The target is Immunity protein 22 from Gammaproteobacteria, or possibly one domain of it. Its binding site spans an exposed strand and the neighboring loops and helices, mixing aromatic side chains with acidic ones.

Target sequence: MIKFKKGTIAIWAGFSNKPIDEWLKYTVGVEKSKGKSQIEKEIGYIDIDFFGYYSTENNEIVSIDDLVAEAGTQSLETDKKIIEQSKRLGINSGNRLYYYCNYEFLPDGIDKLYNDLTFIGNFED

Starting design, a 92-residue minibinder: MSARELVLEAFRRAAPPRSPARAVRNPPRVPPSDHMDNQEFIFRAKGATDPERIVRIVEEYISQGPEHRAAFEELGLKLARSSSLRPIVAEL

Predicted starting complex, target first:
């Protein structure tokens, strides 16, 4: 369940072994899909004005610190909180990231993966 | 100090990432507005693929006043943490 909440950022992060072209298919059609993309089926409405993603090019693994630095946060303090929560969830490194600014995500289950990524949390930014 | 010099200083001062990975990225598309707030600045800067565009975005942001110039002190260091932006800024 996704809902607009100004000043919040939702974060998904982790490792995916999919080739980059397969990994990108999850978000294909968001601009044109009217809810038909896989990401819309699993997360909900995607506002491309506030949603972003990052991937290493060749499935290289980077530290969670370096991964979170690619998110669209406005503050180093927010990055620190995301990194700390990721580590509490056992995520110390990865290759891929989604971030959704000004939206709050309420997951349906605690162990669900989103295109191989873990939902880290919602953070004030 | 000019926007170019401020960008170079921010990237020089920040600790470099340990894992410089080439990247596939798609930051949020932000509608243009008459006033660039911090979120719009971050999105536009992270979307740049050309070093001169980063400099122009910074110039546009800091020209809005002394509060924006002061805010760039942290925002610039935050951008400098991005391993995907460092190769672009290195071309300056």
């Amino acid at each position: 369940m996704i809902k607009f909440k100004k000043g919040t950022i939702a974060i998904w992060a982790g490792f995916s072994n999919k080739p980059i072209d397969e990994w990108l298919k999850y978000t294909v059609g968001v601009e044109k899909s009217k809810g038909k993309s896989q990401i819309e089926k699993e997360i909900g409405y995607i506002d491309i004005d506030f949603f972003g993603y990052y991937s290493t090019e060749n499935n290289e693994i980077v530290s969670i610190d370096d991964l979170v630095a690619e998110a669209g946060t406005q503050s180093l303090e927010t990055d620190k909180k995301i990194i700390e929560q990721s580590k509490r969830l056992g995520i110390n490194s990865g290759n891929r990231l989604y971030y959704y600014c000004n939206y709050e995500f309420l997951p349906d289950g605690i162990d669900k993966l989103y295109n191989d990524l873990t939902f880290i949390g919602n953070f004030e930014d | 100090m000019s926007a170019r010099e401020l960008v170079l200083e921010a990237f020089r001062r920040a600790a470099p990432p340990r894992s410089p990975a080439r990247a596939v990225r798609n930051p949020p598309r932000v509608p243009p507005s008459d006033h660039m707030d911090n979120q719009e600045f971050i999105f536009r800067a992270k979307g740049a693929t050309d070093p001169e565009r980063i400099v122009r975005i910074v110039e546009e942001y800091i020209s809005q006043g002394p509060e924006h110039r002061a805010a760039f002190e942290e925002l610039g260091l935050k951008l400098a943490r991005s391993s995907s932006l460092r190769p672009i800024v290195a071309e300056l």

All structures and outcomes here are model predictions, and experiments might show different effects on binding.

Below, target residues are marked as such, and all others belong to the binder. The binder's first strand pairs with target Y53 to S55, flanked by loops that reach target D66 and F50. Its second helix lies over target F50 and G72, its fourth meets target T73 to L76, and S82 to S84 hydrogen-bond to target E70. Each mutant is made from the baseline, the best design so far, and compared with it.

N26→D/F43→A/L75→K ranks far lower than the starting design. D26 keeps its contacts with target Y53, and K75 gains a hydrogen bond to the backbone of target Q74. Alanine, however, cannot reach target F50 and C101 as F43 does. That lost hydrophobic packing is a likely cause, though the mutations are not tested separately.

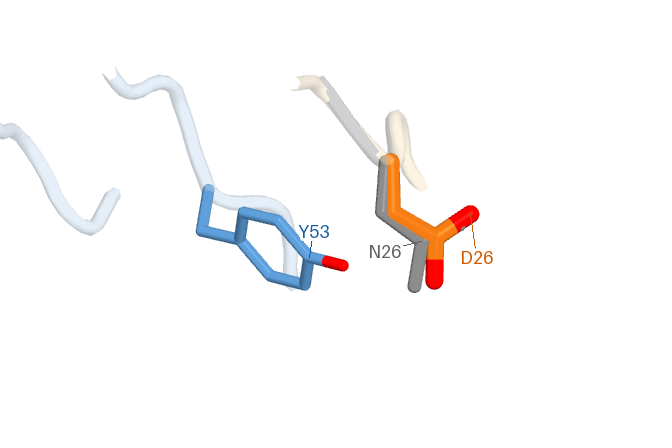
N26→D beside target Y53, with the old side chain gray, the new one orange and target residues blue, as in all the close-ups. Each close-up shows one of several predicted models, with close polar atoms joined by dashes; some don't hold up in repeat predictions, and the text doesn't count them.

P27→K/K46→A also ranks far lower. Position 27 only grazes the target either way. K46 hydrogen-bonds to the backbone of target A69 and A71 and rests on target G72, whereas alanine makes no lasting contact. Both the shorter side chain and the loss of a loop-stiffening proline may matter.

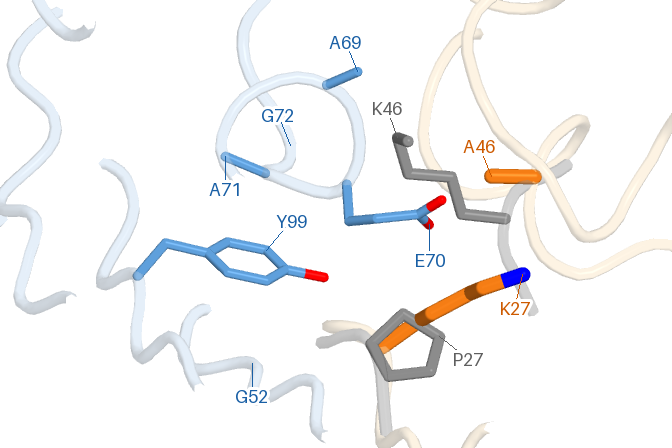
K46→A and P27→K with target G52, A69 to G72 and Y99.

R18→E/K78→S ranks lower. E18 keeps the backbone hydrogen bond to target D66, though it brings a negative charge to an acidic patch. Serine gives up the hydrogen bonds from K78 to target T73, its packing along that loop and its salt bridge with target D79, probably the larger cost.

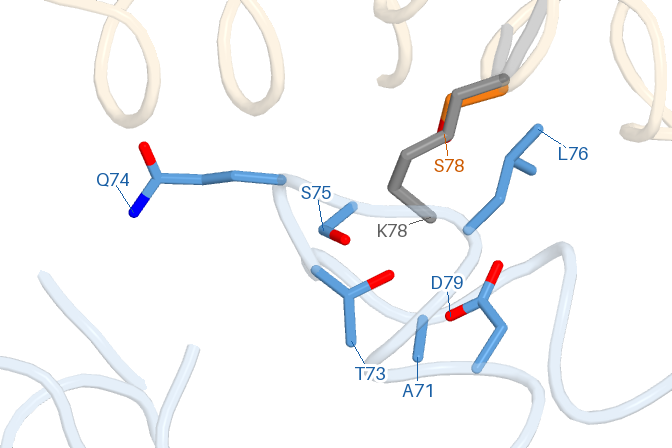
K78→S with target A71, T73 to L76 and D79.

R25→T/N26→G ranks higher and becomes the baseline. T25 packs against target Y54, which the arginine only brushes. G26 loses side-chain contact with target Y53 but keeps the backbone hydrogen bond. Threonine branches close to the backbone and suits strands, so it may steady the pairing, although the credit belongs to the two mutations together.

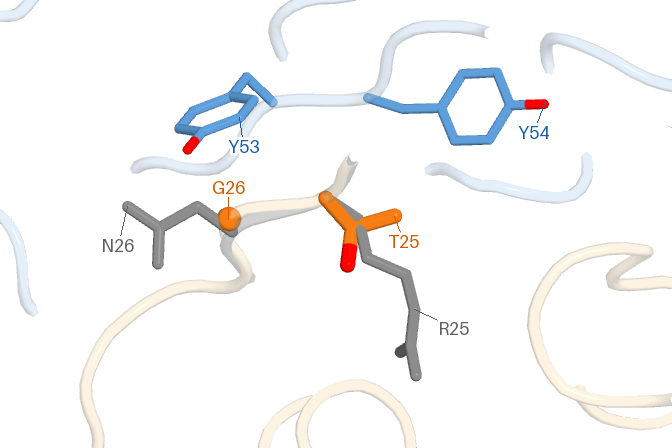
N26→G and R25→T beside target Y53 and Y54.

With F43→L/K78→L/R81→P, the design ranks far lower. No reliable binding arrangement is predicted, so its contacts cannot be read. Chemically, it removes the ring that meets target F50 and the charge that pairs with target D79, and it puts proline into a helix. Any of these could be responsible.

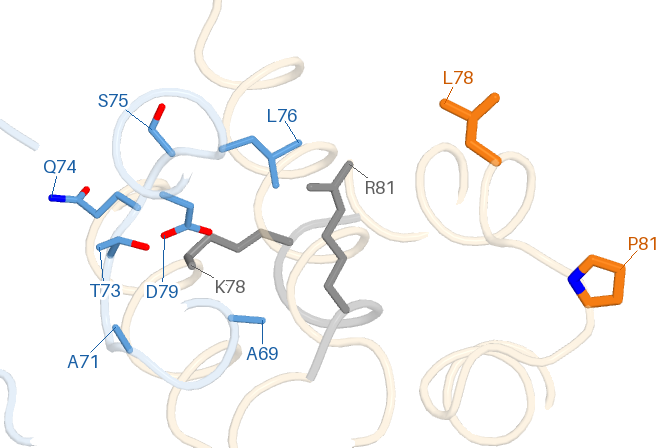
K78→L and R81→P, laid onto the earlier design's pose, near target A69, A71, T73 to L76 and D79.

R22→K/V30→P/K46→M ranks higher, and all three mutations join T25 and G26 in the baseline. K22 keeps the backbone pairing with target E57 without the arginine's salt bridge. P30 sits lightly by target D49 and may stiffen its loop. M46 still covers target G72 but cannot make the lysine's hydrogen bonds, and K78 now bonds to the backbone of target A69 and A71 instead. This suggests that position 46 needs reach more than charge.

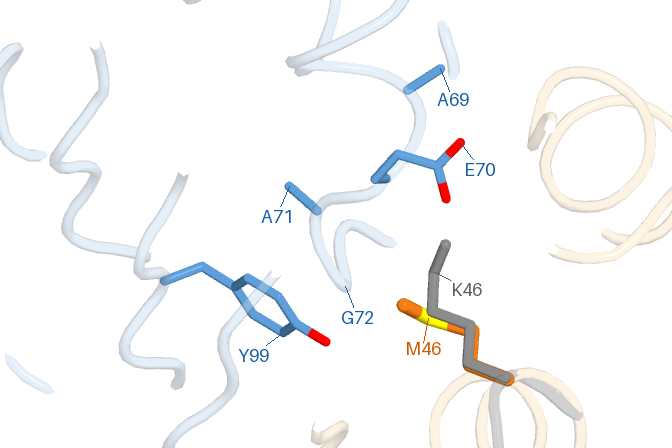
K46→M with target A69 to G72 and Y99.

T25→R/I42→V ranks lower. V42 lies on target G72 just as isoleucine does. R25 trades packing on target Y54 for a salt bridge with target E70 and hydrogen bonds to that residue's backbone and to target Y99. Meanwhile, P28 loses target F50. New polar contacts are no guarantee of a better design.

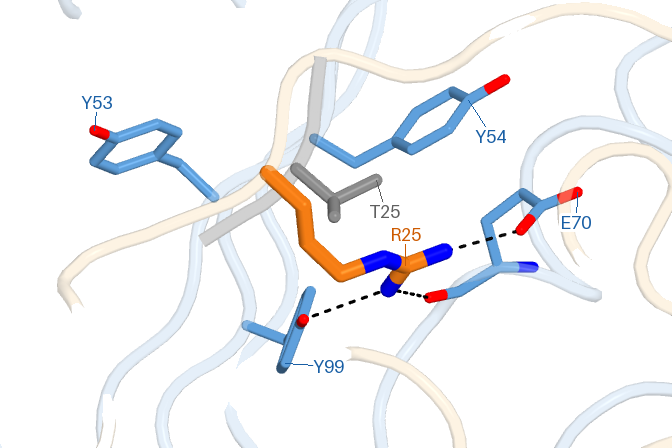
T25→R with target Y53, Y54, E70 and Y99.

R18→S/I42→V ranks about level, so the baseline stays. S18 gives up the salt bridge R18 makes with target D65, but bonds to target D66 through both backbone and side chain. V42 touches target G72 and Q74. Since valine is tolerated here, R25 is the likelier burden in the previous mutant.

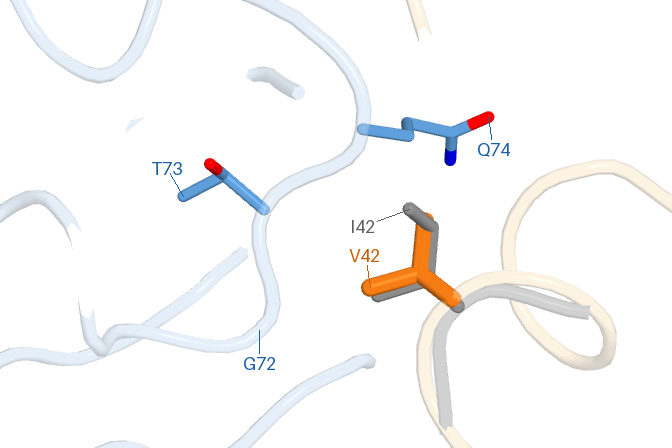
I42→V beside target G72, T73 and Q74.

R18→S/A21→P/T25→R ranks lower. This time S18 has no stable contact, and P21 loses the alanine's packing on target T56 and E60. R25 again reaches target E70 and Y99, here while touching target Y54, but P28 comes away from target F50, F51 and G52. The loops on both sides of the strand appear to fit less well.

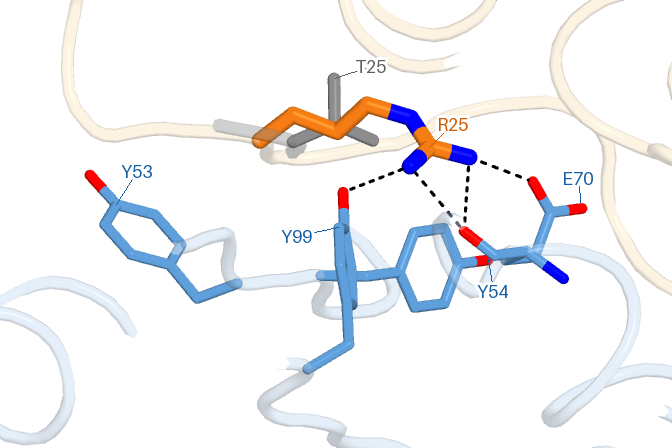
T25→R near target Y53, Y54, E70 and Y99.

The combination A21→P/T25→R/I42→V ranks far lower. P21 does pack here, on target T56, E60 and V62, and R25 again binds target E70. Yet R18 and S19 lose their backbone bonds to target D66, and M46 leaves target G72. Only the proline distinguishes this mutant from T25→R/I42→V, so it accounts for the further drop in this setting, perhaps by constraining the loop.

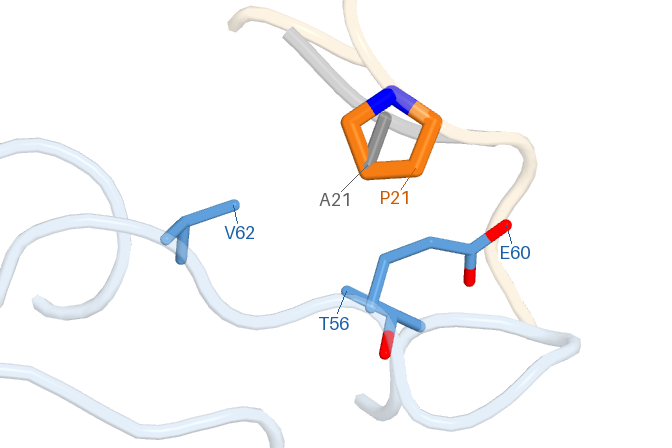
A21→P with target T56, E60 and V62.

R18→P/K22→R/T25→L ranks lower. R22 and L25 preserve the contacts with target E57 and Y54. Proline has neither a positive charge for target D65 nor a backbone NH to donate to target D66, and S19 loses its bond to that residue too. The loosened loop is the most visible explanation.

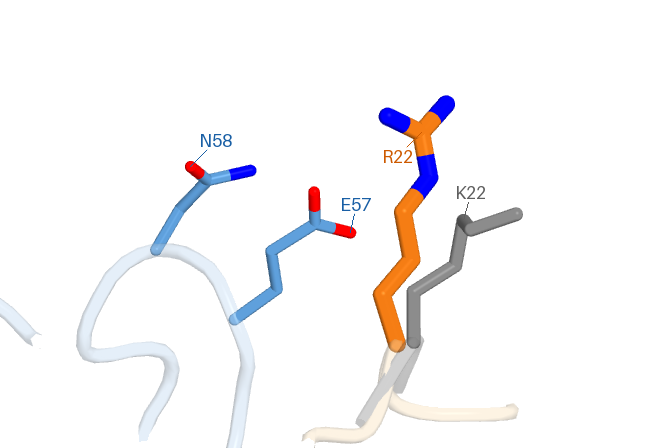
K22→R beside target E57 and N58.

K22→Q/R29→Y ranks far lower. Q22 still touches target E57 but no longer pairs with its backbone, and Y29 loses the backbone bond to target I48. The bonds from R18 and S19 to target D66 go as well. Side-chain changes can thus disturb backbone contacts, here possibly because two positive charges are removed near an acidic surface.

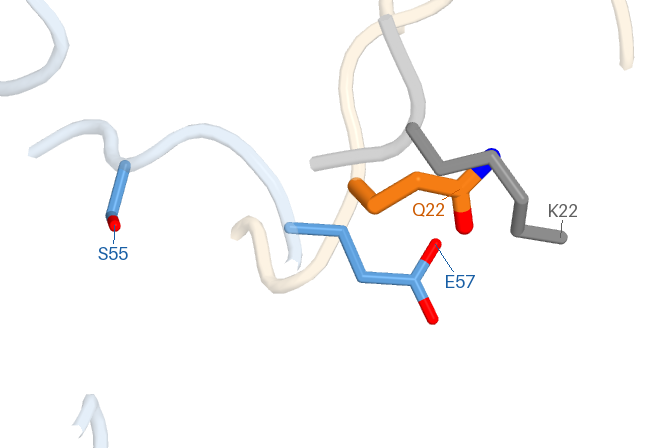
K22→Q beside target S55 and E57.

A23→I/S83→R/V89→L likewise ranks far lower. I23 packs on target Y54 as alanine does, and position 89 stays clear of the target. R83 gains target V62 and a salt bridge with target D66, but loses the serine's side-chain bond to target E70. S19 lets go of target D66, so the arginine may be competing with that loop.

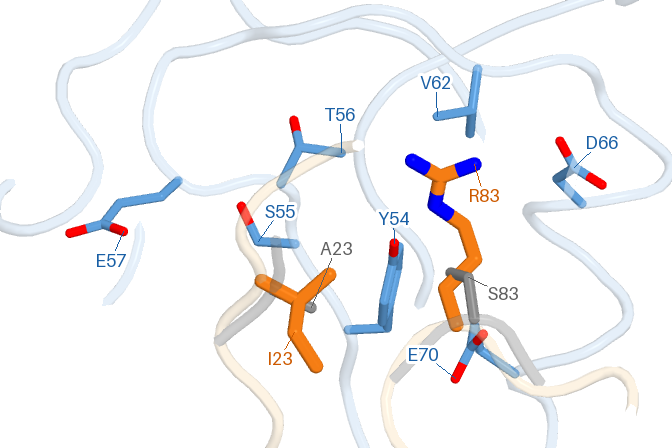
S83→R and A23→I with target Y54 to E57, V62, D66 and E70.

V24→L/R81→K ranks lower, despite its conservative chemistry. L24 keeps target I20 and S55 and exchanges target E57 for the target's own L24, while K81 settles on target L76. R18 loses its backbone bond to target D66, and S83 its side-chain bond to target E70. The longer leucine may shift the strand.

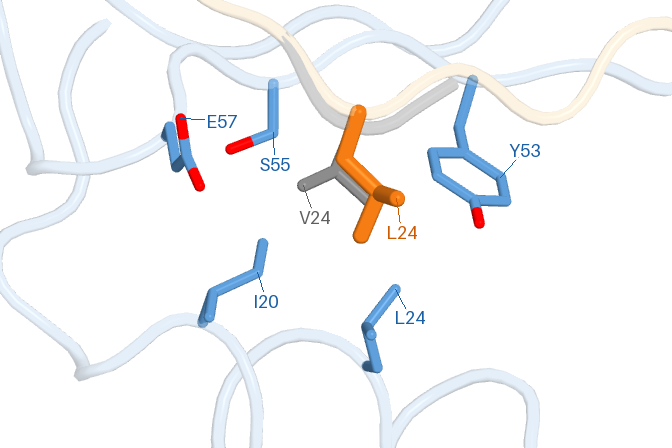
V24→L in the binder with target I20, L24, Y53, S55 and E57.

P17→Y/P30→E/I42→H ranks far lower, with no dependable placement on the target and hence no contacts to explain why. It removes two loop prolines, adds an acid near target D49 and brings a polar ring to target G72, all plausible liabilities.

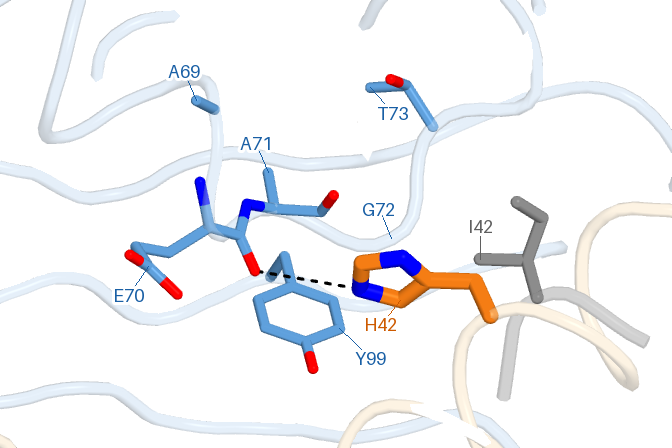
I42→H near target A69 to T73 and Y99.

R18→N/P28→V/M46→F ranks far lower too. N18 keeps the backbone bond to target D66 without the salt bridge, and F46 spreads over target E70 to G72. P28 nestles against target F50, F51, G52 and Y99, whereas valine merely skims the tyrosine, and R29 loses target I48. Proline rings pack well against aromatics, so that loss probably matters, though crowding by F46 may contribute.

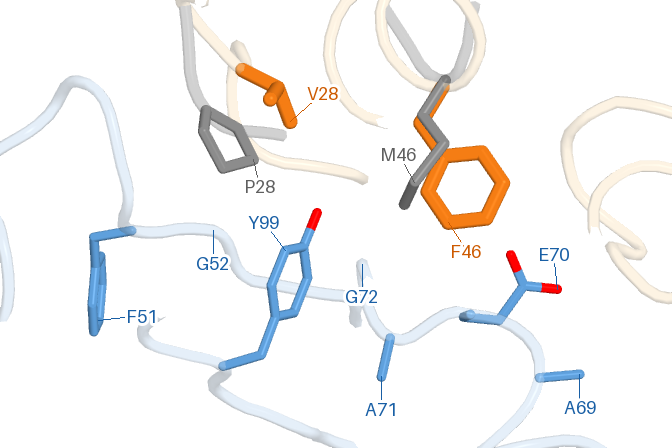
M46→F and P28→V with target F51, G52, A69 to G72 and Y99.

For R18→K/A21→G/S82→D, the design ranks far lower. K18 retains the backbone bond to target D66 but not the salt bridge with target D65, and G21 has no methyl group to rest on target T56 and E60. D82 replaces a hydrogen bond to target E70 with a like charge, and S84 loses its backbone bond there. Repulsion is a likely contributor.

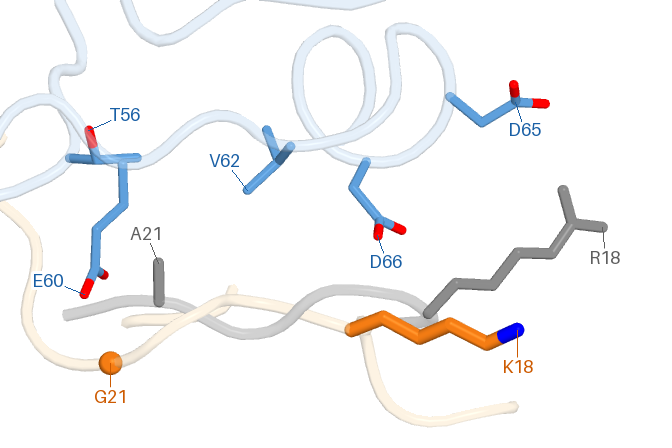
R18→K and A21→G with target T56, E60, V62, D65 and D66.

A23→I/G26→R ranks lower. I23 stays on target Y54, and R26 adds packing on target Y53, a bond to the backbone of target F51 and a salt bridge with target E31. But S19 loses target D66, V24 loses target E57 and F43 loses target G72. The same losses appear in the other mutant carrying I23, which hints that bulk at position 23 shifts the binder.

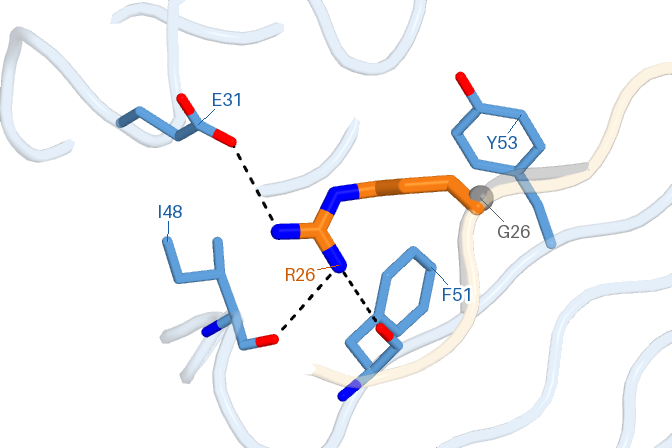
G26→R with target E31, I48, F51 and Y53.

L75→V/R81→F ranks far lower. The shorter V75 largely withdraws from target Q74, while F81 gains packing on target L76. Farther away, R18 and S19 lose their backbone bonds to target D66, and A21 leaves target T56. The local contacts do not explain so large a drop.

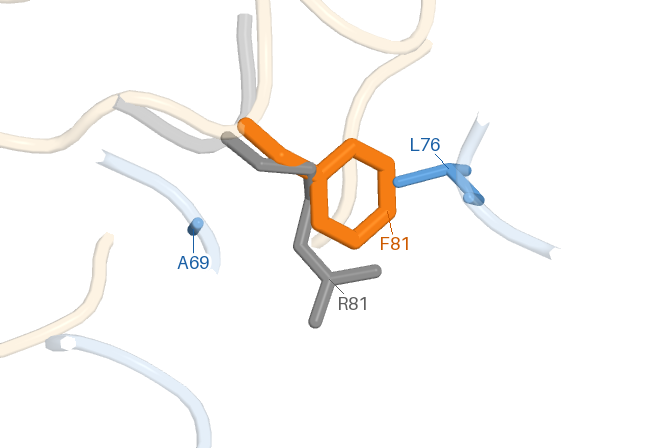
R81→F beside target A69 and L76.

The best design carries R22→K/R25→T/N26→G/V30→P/K46→M. It ranks far higher than the start, and its interface is predicted with confidence.

Final sequence: MSARELVLEAFRRAAPPRSPAKAVTGPPRPPPSDHMDNQEFIFRAMGATDPERIVRIVEEYISQGPEHRAAFEELGLKLARSSSLRPIVAEL

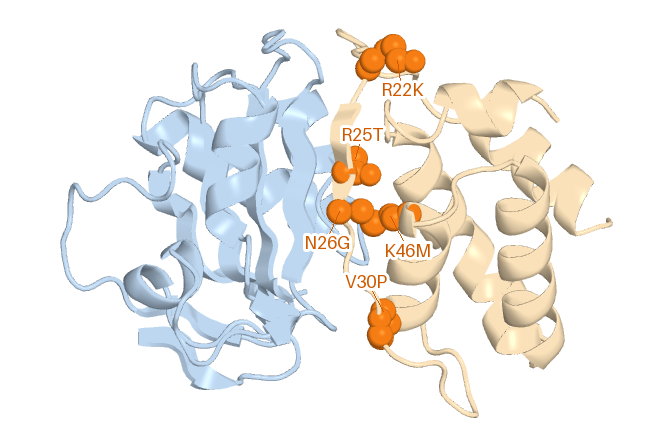
The final complex, with the target pale blue, the binder pale orange and side chains that differ from the start as orange spheres.

For this target, the predictions favor a compact strand paired with target Y53 to E57, built from alanine at 21 and 23, valine at 24, threonine at 25 and glycine at 26. The flanking loops do best when positions 18 and 19 keep their backbone bonds to target D66, positions 22 and 29 stay basic, and proline at 28 sits among target F50, F51 and Y99. The second helix offers hydrophobic side chains: isoleucine or valine at 42 and methionine at 46 over target G72, and phenylalanine at 43 against target F50 and C101. The polar anchors are lysine at 78, for target T73 and D79, and serines at 82 to 84 around target E70.

The predictions argue against shortening F43, M46 or K78, placing an acid beside target E70, and putting proline at 18 or 21 or arginine at 25. Most of these lessons are inferred from combined mutations. A recurring one is that a larger side chain can gain contacts of its own while the design loses others elsewhere and ranks lower.